Designing a minibinder for a DUF1566 domain-containing protein from Trinickia soli

Target sequence: MKQIPPLAEGEIYLGGFVNANGDVSHTILLPGDNDAATWQEQVDWAKSIGGDLPTRAELVIAYEQHRDQFQQTAYWSNTPDTDSGYSGWAWYQDFYYGRQGSHPQGYRFRARAVRRLSI

Starting binder: MIDYEKELKEMLKEMELNEMFEVVSKMSDEELEEQVKYAKIVIEHYKKNNGKPRKGVDYKEILRDMIIKFLN

In silico complex, binder last:
Amino acid sequence: MKQIPPLAEGEIYLGGFVNANGDVSHTILLPGDNDAATWQEQVDWAKSIGGDLPTRAELVIAYEQHRDQFQQTAYWSNTPDTDSGYSGWAWYQDFYYGRQGSHPQGYRFRARAVRRLSI
Amino acid sequence: MIDYEKELKEMLKEMELNEMFEVVSKMSDEELEEQVKYAKIVIEHYKKNNGKPRKGVDYKEILRDMIIKFLN
Repeated sequence: MKQIPPLAEGEIYLGGFVNANGDVSHTILLPGDNDAATWQEQVDWAKSIGGDLPTRAELVIAYEQHRDQFQQTAYWSNTPDTDSGYSGWAWYQDFYYGRQGSHPQGYRFRARAVRRLSI
Repeated sequence: MIDYEKELKEMLKEMELNEMFEVVSKMSDEELEEQVKYAKIVIEHYKKNNGKPRKGVDYKEILRDMIIKFLN
């Protein structure tokens, strides 16, 4: 029998993640789909509703298994670009073509938020 | 006066993205100005990287991803 955490109304379970230390967390997609805004605005918005922007890995799961819960456009991840020469860029997940890319943080993409529950 | 529609189309043509011209025609002047601003930054990085992808990311596809939201 599958064991997932209790979900509030409108929440969607994305998946469980196990890190190299064996720590397990559950990622839960929160209700709400914020209109296009800068990366920092979306970071702040996600926190304001009690969550965080998804990781790149969480967005891959969302694209593969929950595509119908997103508009067919790009969504910001929580991950800034750390390469030399890319300060002020961040990673996004496109829900039309399904690719990930990096883009200047001042551009406006949509966002959804997640919460994470450690076991 | 800057003609942002013409400027964006020229940038897309340079990047061999002519098929996106119809999407450009659907944008407002405010939207066009934003796309031109950020397309310039993306193309600048493309050129600095000698037209090659970085970490599997093709800069032409970034341009496609940024404007696809205007497709009906």

The structures and the effect of each change are inferred from computation, not measured.

1. With binder Val36 changed to Ala and Lys69 to Pro, is the variant predicted to bind more tightly than the parent sequence, the best design so far? Result: No, less tightly. Lys69 hydrogen-bonds to target Tyr107 and the backbone of Arg108, whereas proline only grazes target Thr73. Position 36 has no steady target contact either way, so the lost bonds are the likelier cause.

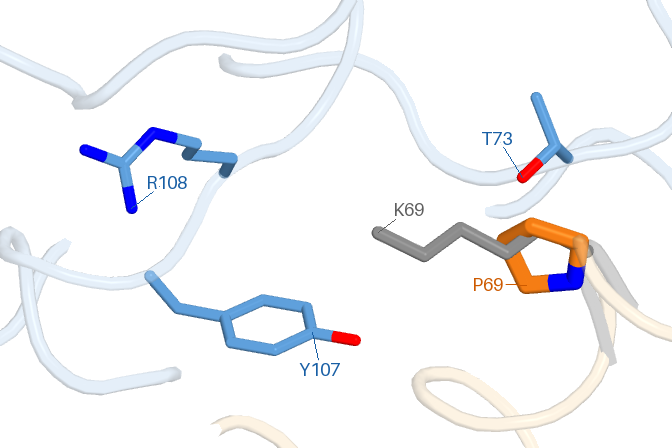
Lys69 to Pro near target Thr73, Tyr107 and Arg108, with the old side chain gray, the new one orange and the target's residues blue. The close-ups each come from a single predicted structure, whose polar contacts are dashed; the discussion ignores those that don't recur across predictions.

2. Is changing Tyr59 to Phe and Ile68 to Glu predicted to be deleterious to binding? Result: No, it is advantageous. Without its hydroxyl, residue 59 trades a hydrogen bond to target Tyr86 for packing against Tyr86 and Trp89. Glu68 still lies against target Tyr96 and Tyr97 and adds a hydrogen bond to Thr73, but brings its negative charge near Asp94. Both changes enter the parent sequence.

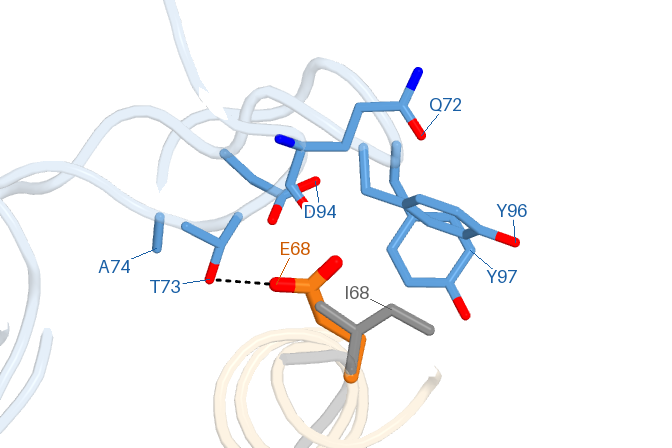
Ile68 to Glu beside target Thr73, Asp94, Tyr96 and Tyr97.

3. Is the computed effect on affinity of Lys55 to Ile with Ile62 to Val positive, negative or null? Result: Strongly negative. In the parent sequence, Lys55 forms a salt bridge with target Asp83 and rests on Trp91, while Ile62 meets target His103. The variant cannot be placed reliably on the target. Losing the charge and shortening residue 62 could both contribute.

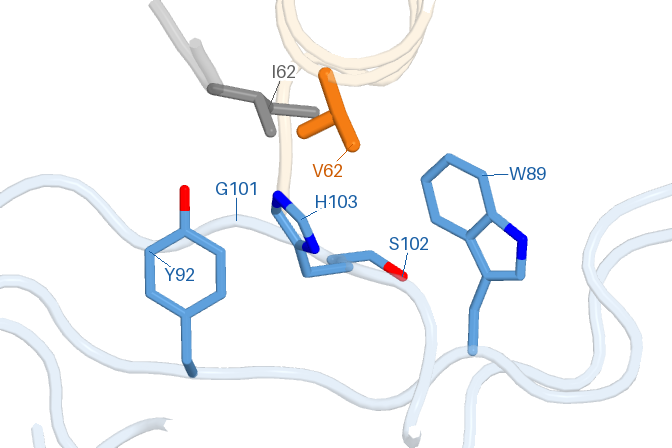
Ile62 to Val near target Trp89, Tyr92 and His103.

4. Good or bad for predicted binding: Lys55 to Asp with Glu68 to Lys? Result: Very bad. Asp55 makes no lasting contact, plausibly because target Asp83 repels it. Lys68 stays against target Tyr96 and Tyr97 but lacks the hydrogen bond to Thr73. The binder also shifts, and its Val57 leaves target Gly101.

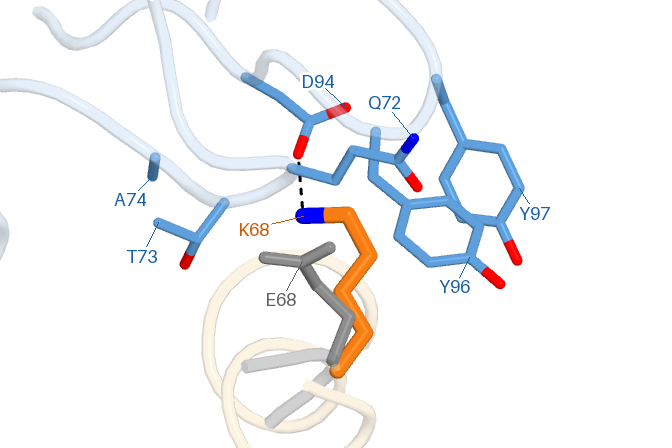
Glu68 to Lys beside target Thr73, Asp94, Tyr96 and Tyr97.

5. Could you say whether Arg54 to Phe with Arg64 to Lys improves the modelled affinity? Result: No, it drops sharply. Arg54 forms salt bridges with target Asp81 and Asp83 and leans on Tyr86, while Arg64 lies against target Tyr97, near the like-charged Arg99. The variant's placement is uncertain. Lysine preserves the charge at 64, but phenylalanine cannot pair with acids, making position 54 the stronger suspect.

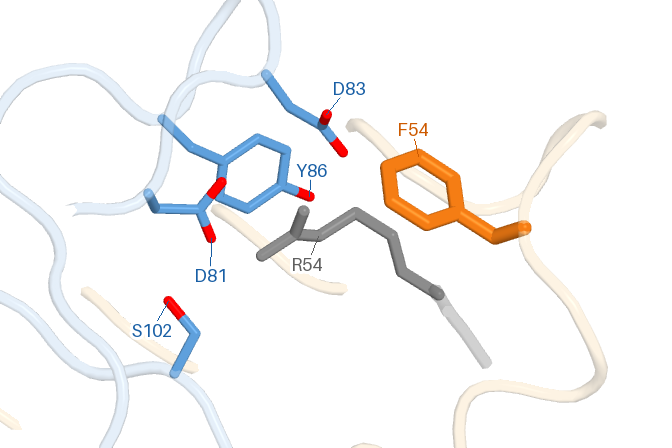
Arg54 to Phe, laid onto the parent sequence's pose, with target Asp81, Asp83 and Tyr86.

6. Is the Asp65 to Ser variant expected to bind more tightly than the parent sequence? Result: No, about as tightly. Serine keeps the hydrogen bond to target Tyr92 and loses the salt bridge to Arg99, but replaces a like-charge encounter with Asp94 by a hydrogen bond. Binder Glu68 also comes off target Tyr97. Gains and losses seem to cancel, and Asp65 stays.

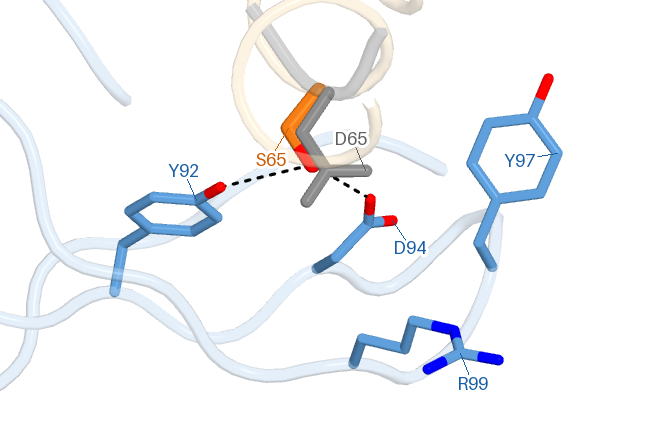
Asp65 to Ser among target Tyr92, Asp94, Tyr97 and Arg99.

7. Are Tyr38 to Trp and Phe59 to Met together deleterious to predicted binding? Result: Yes, severely. Tyr38 fits against target His103, Pro104, Gly106 and Tyr107 and hydrogen-bonds to the Gly106 backbone, while Phe59 meets target Tyr86 and Trp89. No dependable pose emerges for the variant. Tryptophan may be too bulky for its site, and methionine may replace a flat ring poorly.

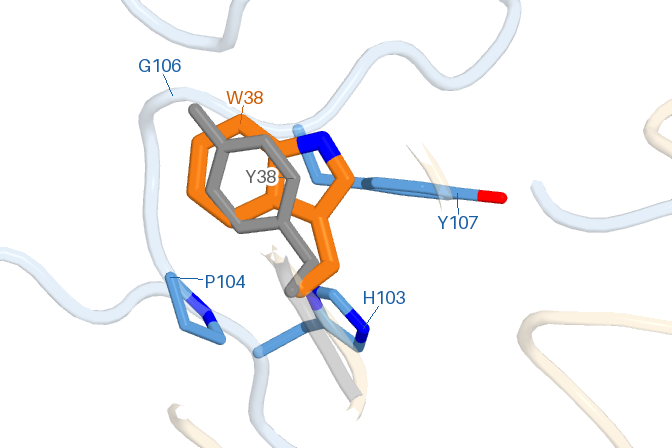
Tyr38 to Trp, laid onto the parent sequence's pose, with target His103, Pro104, Gly106 and Tyr107.

8. Is the effect of Glu68 to Ile on predicted affinity positive, negative or null? Result: Positive. Isoleucine gives up the hydrogen bond to target Thr73 but packs against Tyr96 and Tyr97 with no charge near Asp94, which probably suits this patch better. The reversal is kept. The parent sequence now differs from the start only by Tyr59 to Phe, so that change accounts for the gain in variant 2.

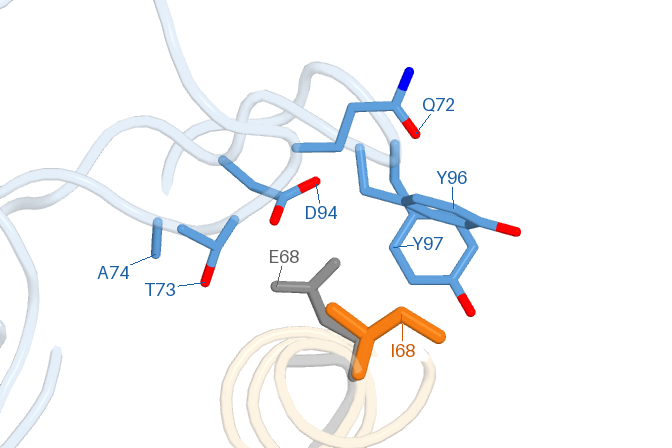
Glu68 to Ile beside target Thr73, Asp94, Tyr96 and Tyr97.

9. Good or bad for modelled binding: Glu34 to Tyr with Phe59 to Leu? Result: Very bad. Tyr34 exchanges a salt bridge with target Arg108 for packing on it and hydrogen bonds to the backbones of Gly106 and Arg108. Leu59 loses hold of target Tyr86. In the nearby binder loop, Arg54 gains packing on target Asp83, but Lys55 loses its salt bridge and its contact with target Trp91, and Val57 leaves target Gly101. Either change could be responsible.

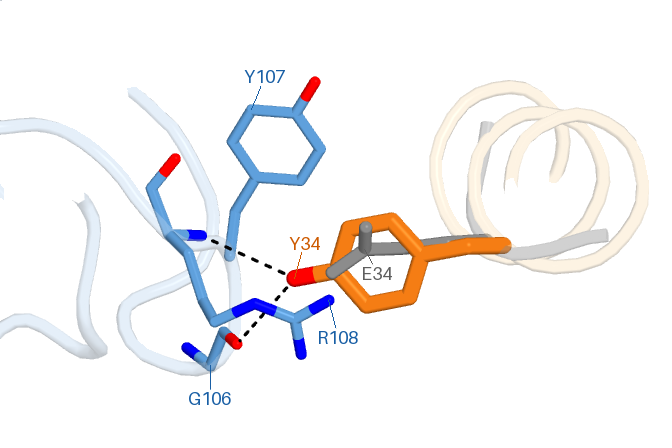
Glu34 to Tyr with target Gly106, Tyr107 and Arg108.

10. Would you expect Lys55 to Tyr to improve the computed affinity? Result: No, it drops. Tyrosine cannot form the salt bridge to target Asp83 and only brushes Trp91. Binder Val57 loses target Gly101, and binder Ile62 moves from target His103 to Trp89 and Tyr92. A ring appears to be a poor substitute for lysine's flexible chain and charged tip.

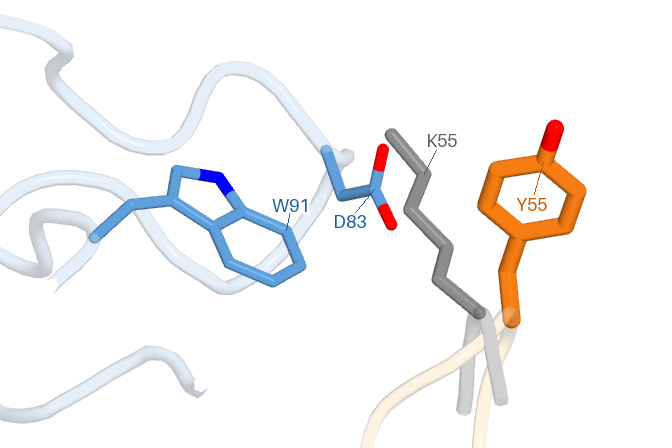
Lys55 to Tyr with target Asp83 and Trp91.

11. Does a variant with Met20 to Gln and His45 to Phe bind more tightly than the parent sequence in the prediction? Result: No, far less tightly. Phe45 still sits against target Tyr86 and Trp89 but cannot make histidine's hydrogen bond to the Gly85 backbone, and binder Lys55 loses its salt bridge to target Asp83. Position 20 gives up only a faint touch on target Tyr97, so position 45 probably matters more.

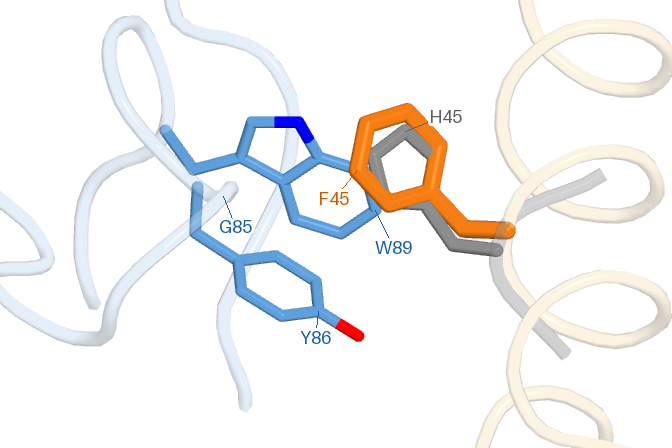
His45 to Phe with target Gly85, Tyr86 and Trp89.

12. Is changing Val42 to Tyr and Phe70 to Trp expected to harm binding? Result: Yes, greatly. Val42 only skims the target, whereas Tyr42 presses on target His103 and hydrogen-bonds to it. Its binder neighbours lose out: Tyr38 no longer packs on target Gly106, Ile41 leaves target Pro104, and His45 loses its bond to target Gly85. This suggests crowding, although Trp70, which loses a slight contact with target Tyr107, may share the blame.

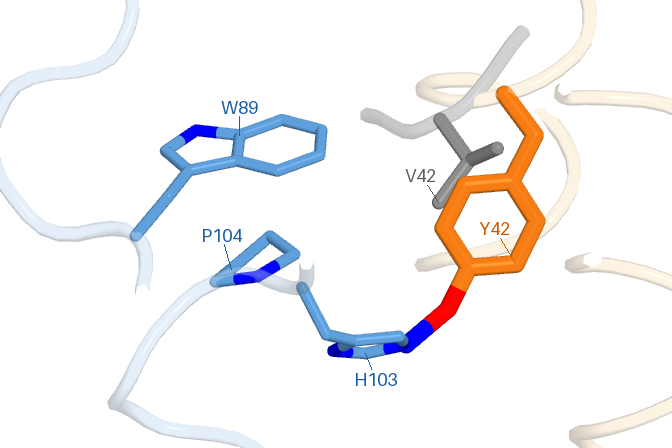
Val42 to Tyr with target Trp89, His103 and Pro104.

13. Is the predicted effect on affinity of Tyr38 to Lys with Asp65 to Glu positive, negative or null? Result: Strongly negative. Lysine removes the ring that covers target His103, Pro104, Gly106 and Tyr107, and glutamate lengthens the acid that sits among target Tyr92, Asp94 and Arg99. Either could spoil the fit, but the variant's pose is too doubtful to show how.

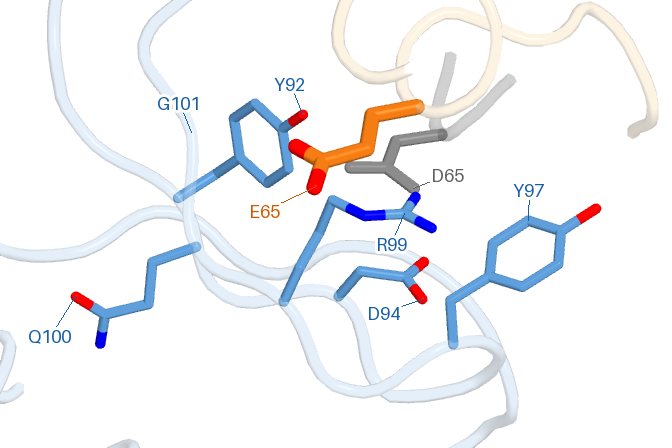
Asp65 to Glu, laid onto the parent sequence's pose, with target Tyr92, Asp94 and Arg99.

14. Good or bad for computed binding: Lys55 to Gln? Result: Very bad. Lysine lies on target Trp91 and pairs with Asp83, and this change alone leaves the binder without a reliable placement. Glutamine is polar and fairly long but neutral, which points to the positive charge as important. The contacts do not explain why it fares worse than tyrosine.

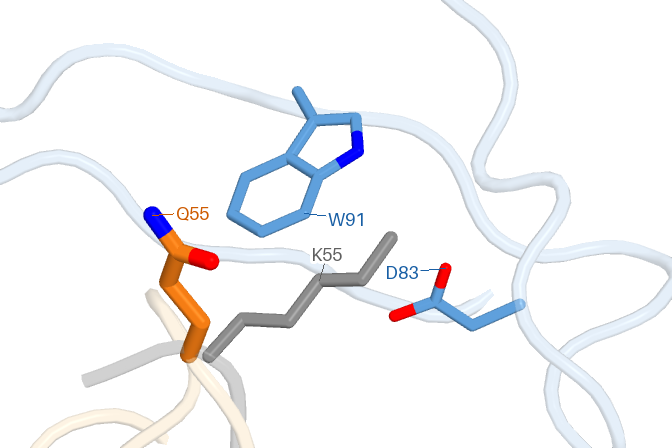
Lys55 to Gln with target Asp83 and Trp91.

15. Can you tell whether Gln35 to Asn with Glu61 to Asn improves the predicted affinity? Result: Yes, it improves. The shorter Asn35 keeps both the packing and the hydrogen bond with target Tyr107. Asn61 stays against target Arg99, with a hydrogen bond replacing the salt bridge, and binder Lys69 loses its hydrogen bond to target Tyr107. These contacts neither explain the gain nor assign it to one change. Both join the parent sequence.

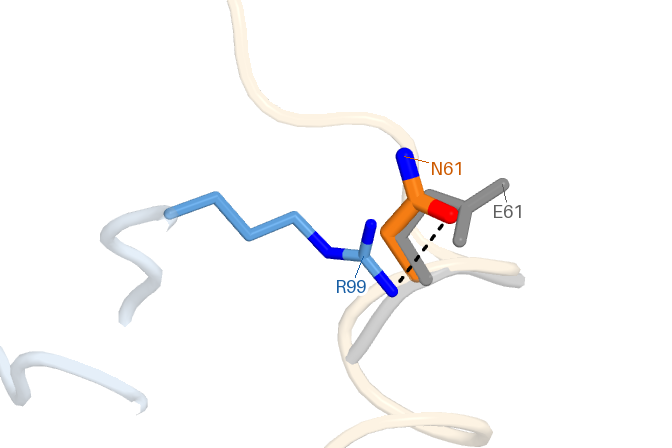
Glu61 to Asn with target Arg99.

16. With Asp65 to Leu and Ile68 to Asn, is the variant modelled to bind more tightly than the parent sequence? Result: No, less tightly. Leu65 touches target Ala74, Tyr92 and Asp94 but forfeits the hydrogen bond to Tyr92 and the salt bridge to Arg99. Asn68 swaps packing on target Tyr96 and Tyr97 for a hydrogen bond to Tyr97. Binder Ile62 and Arg64 also lose target His103 and Tyr97, respectively. The site seems to prefer polar at 65 and hydrophobic at 68 over the reverse.

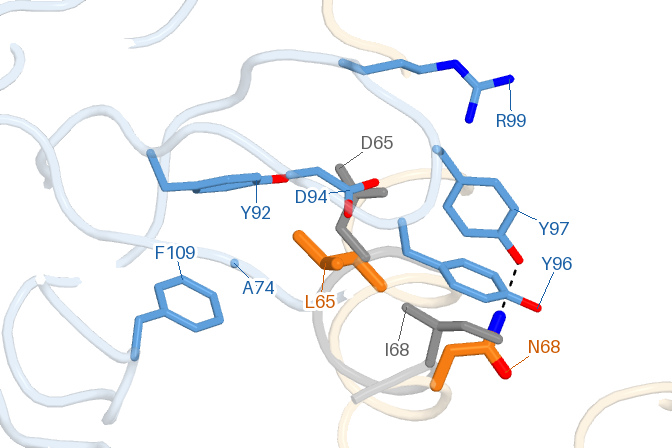
Asp65 to Leu and Ile68 to Asn with target Ala74, Tyr92, Asp94, Tyr96, Tyr97 and Arg99.

17. Is Leu71 to Lys deleterious to predicted binding? Result: No, it is neutral. Both side chains rest on target Tyr96, with lysine's hydrocarbon stretch presumably standing in for leucine. The parent sequence keeps Leu71.

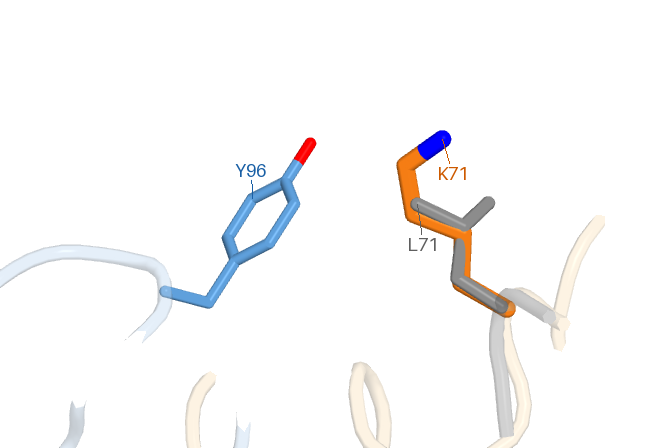
Leu71 to Lys with target Tyr96.

The best design overall is variant 15, which carries Gln35 to Asn, Tyr59 to Phe and Glu61 to Asn and is predicted to bind far better than the starting binder.

Final binder: MIDYEKELKEMLKEMELNEMFEVVSKMSDEELEENVKYAKIVIEHYKKNNGKPRKGVDFKNILRDMIIKFLN

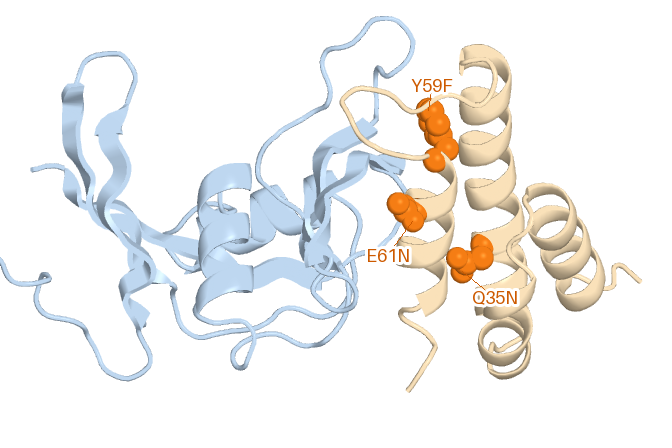
The whole final complex, with the target pale blue, the binder pale orange and the side chains that differ from the start as orange spheres.

The predictions favor a positively charged binder loop facing target Asp81 and Asp83. The case is firmest for Lys55, where single changes hurt, and probable for Arg54. They also favor binder rings against the target's aromatic surface: Phe rather than Tyr at 59 beside target Tyr86 and, judging from paired changes, Tyr38 and His45, which combine packing with hydrogen bonds to the target backbone.

Elsewhere they favor hydrophobic Ile68 against target Tyr96 and Tyr97, and the pair Asn35 and Asn61, bonded to target Tyr107 and Arg99. Binder position 65 accepts a small polar residue, Asp or Ser, that bonds to target Tyr92, and position 71 takes Leu or Lys. Avoid removing the loop's positive charge or placing Glu at 68 near target Asp94. On the less certain evidence of paired changes, also avoid larger side chains at 38 and 42, nonaromatic ones at 59, and proline at 69.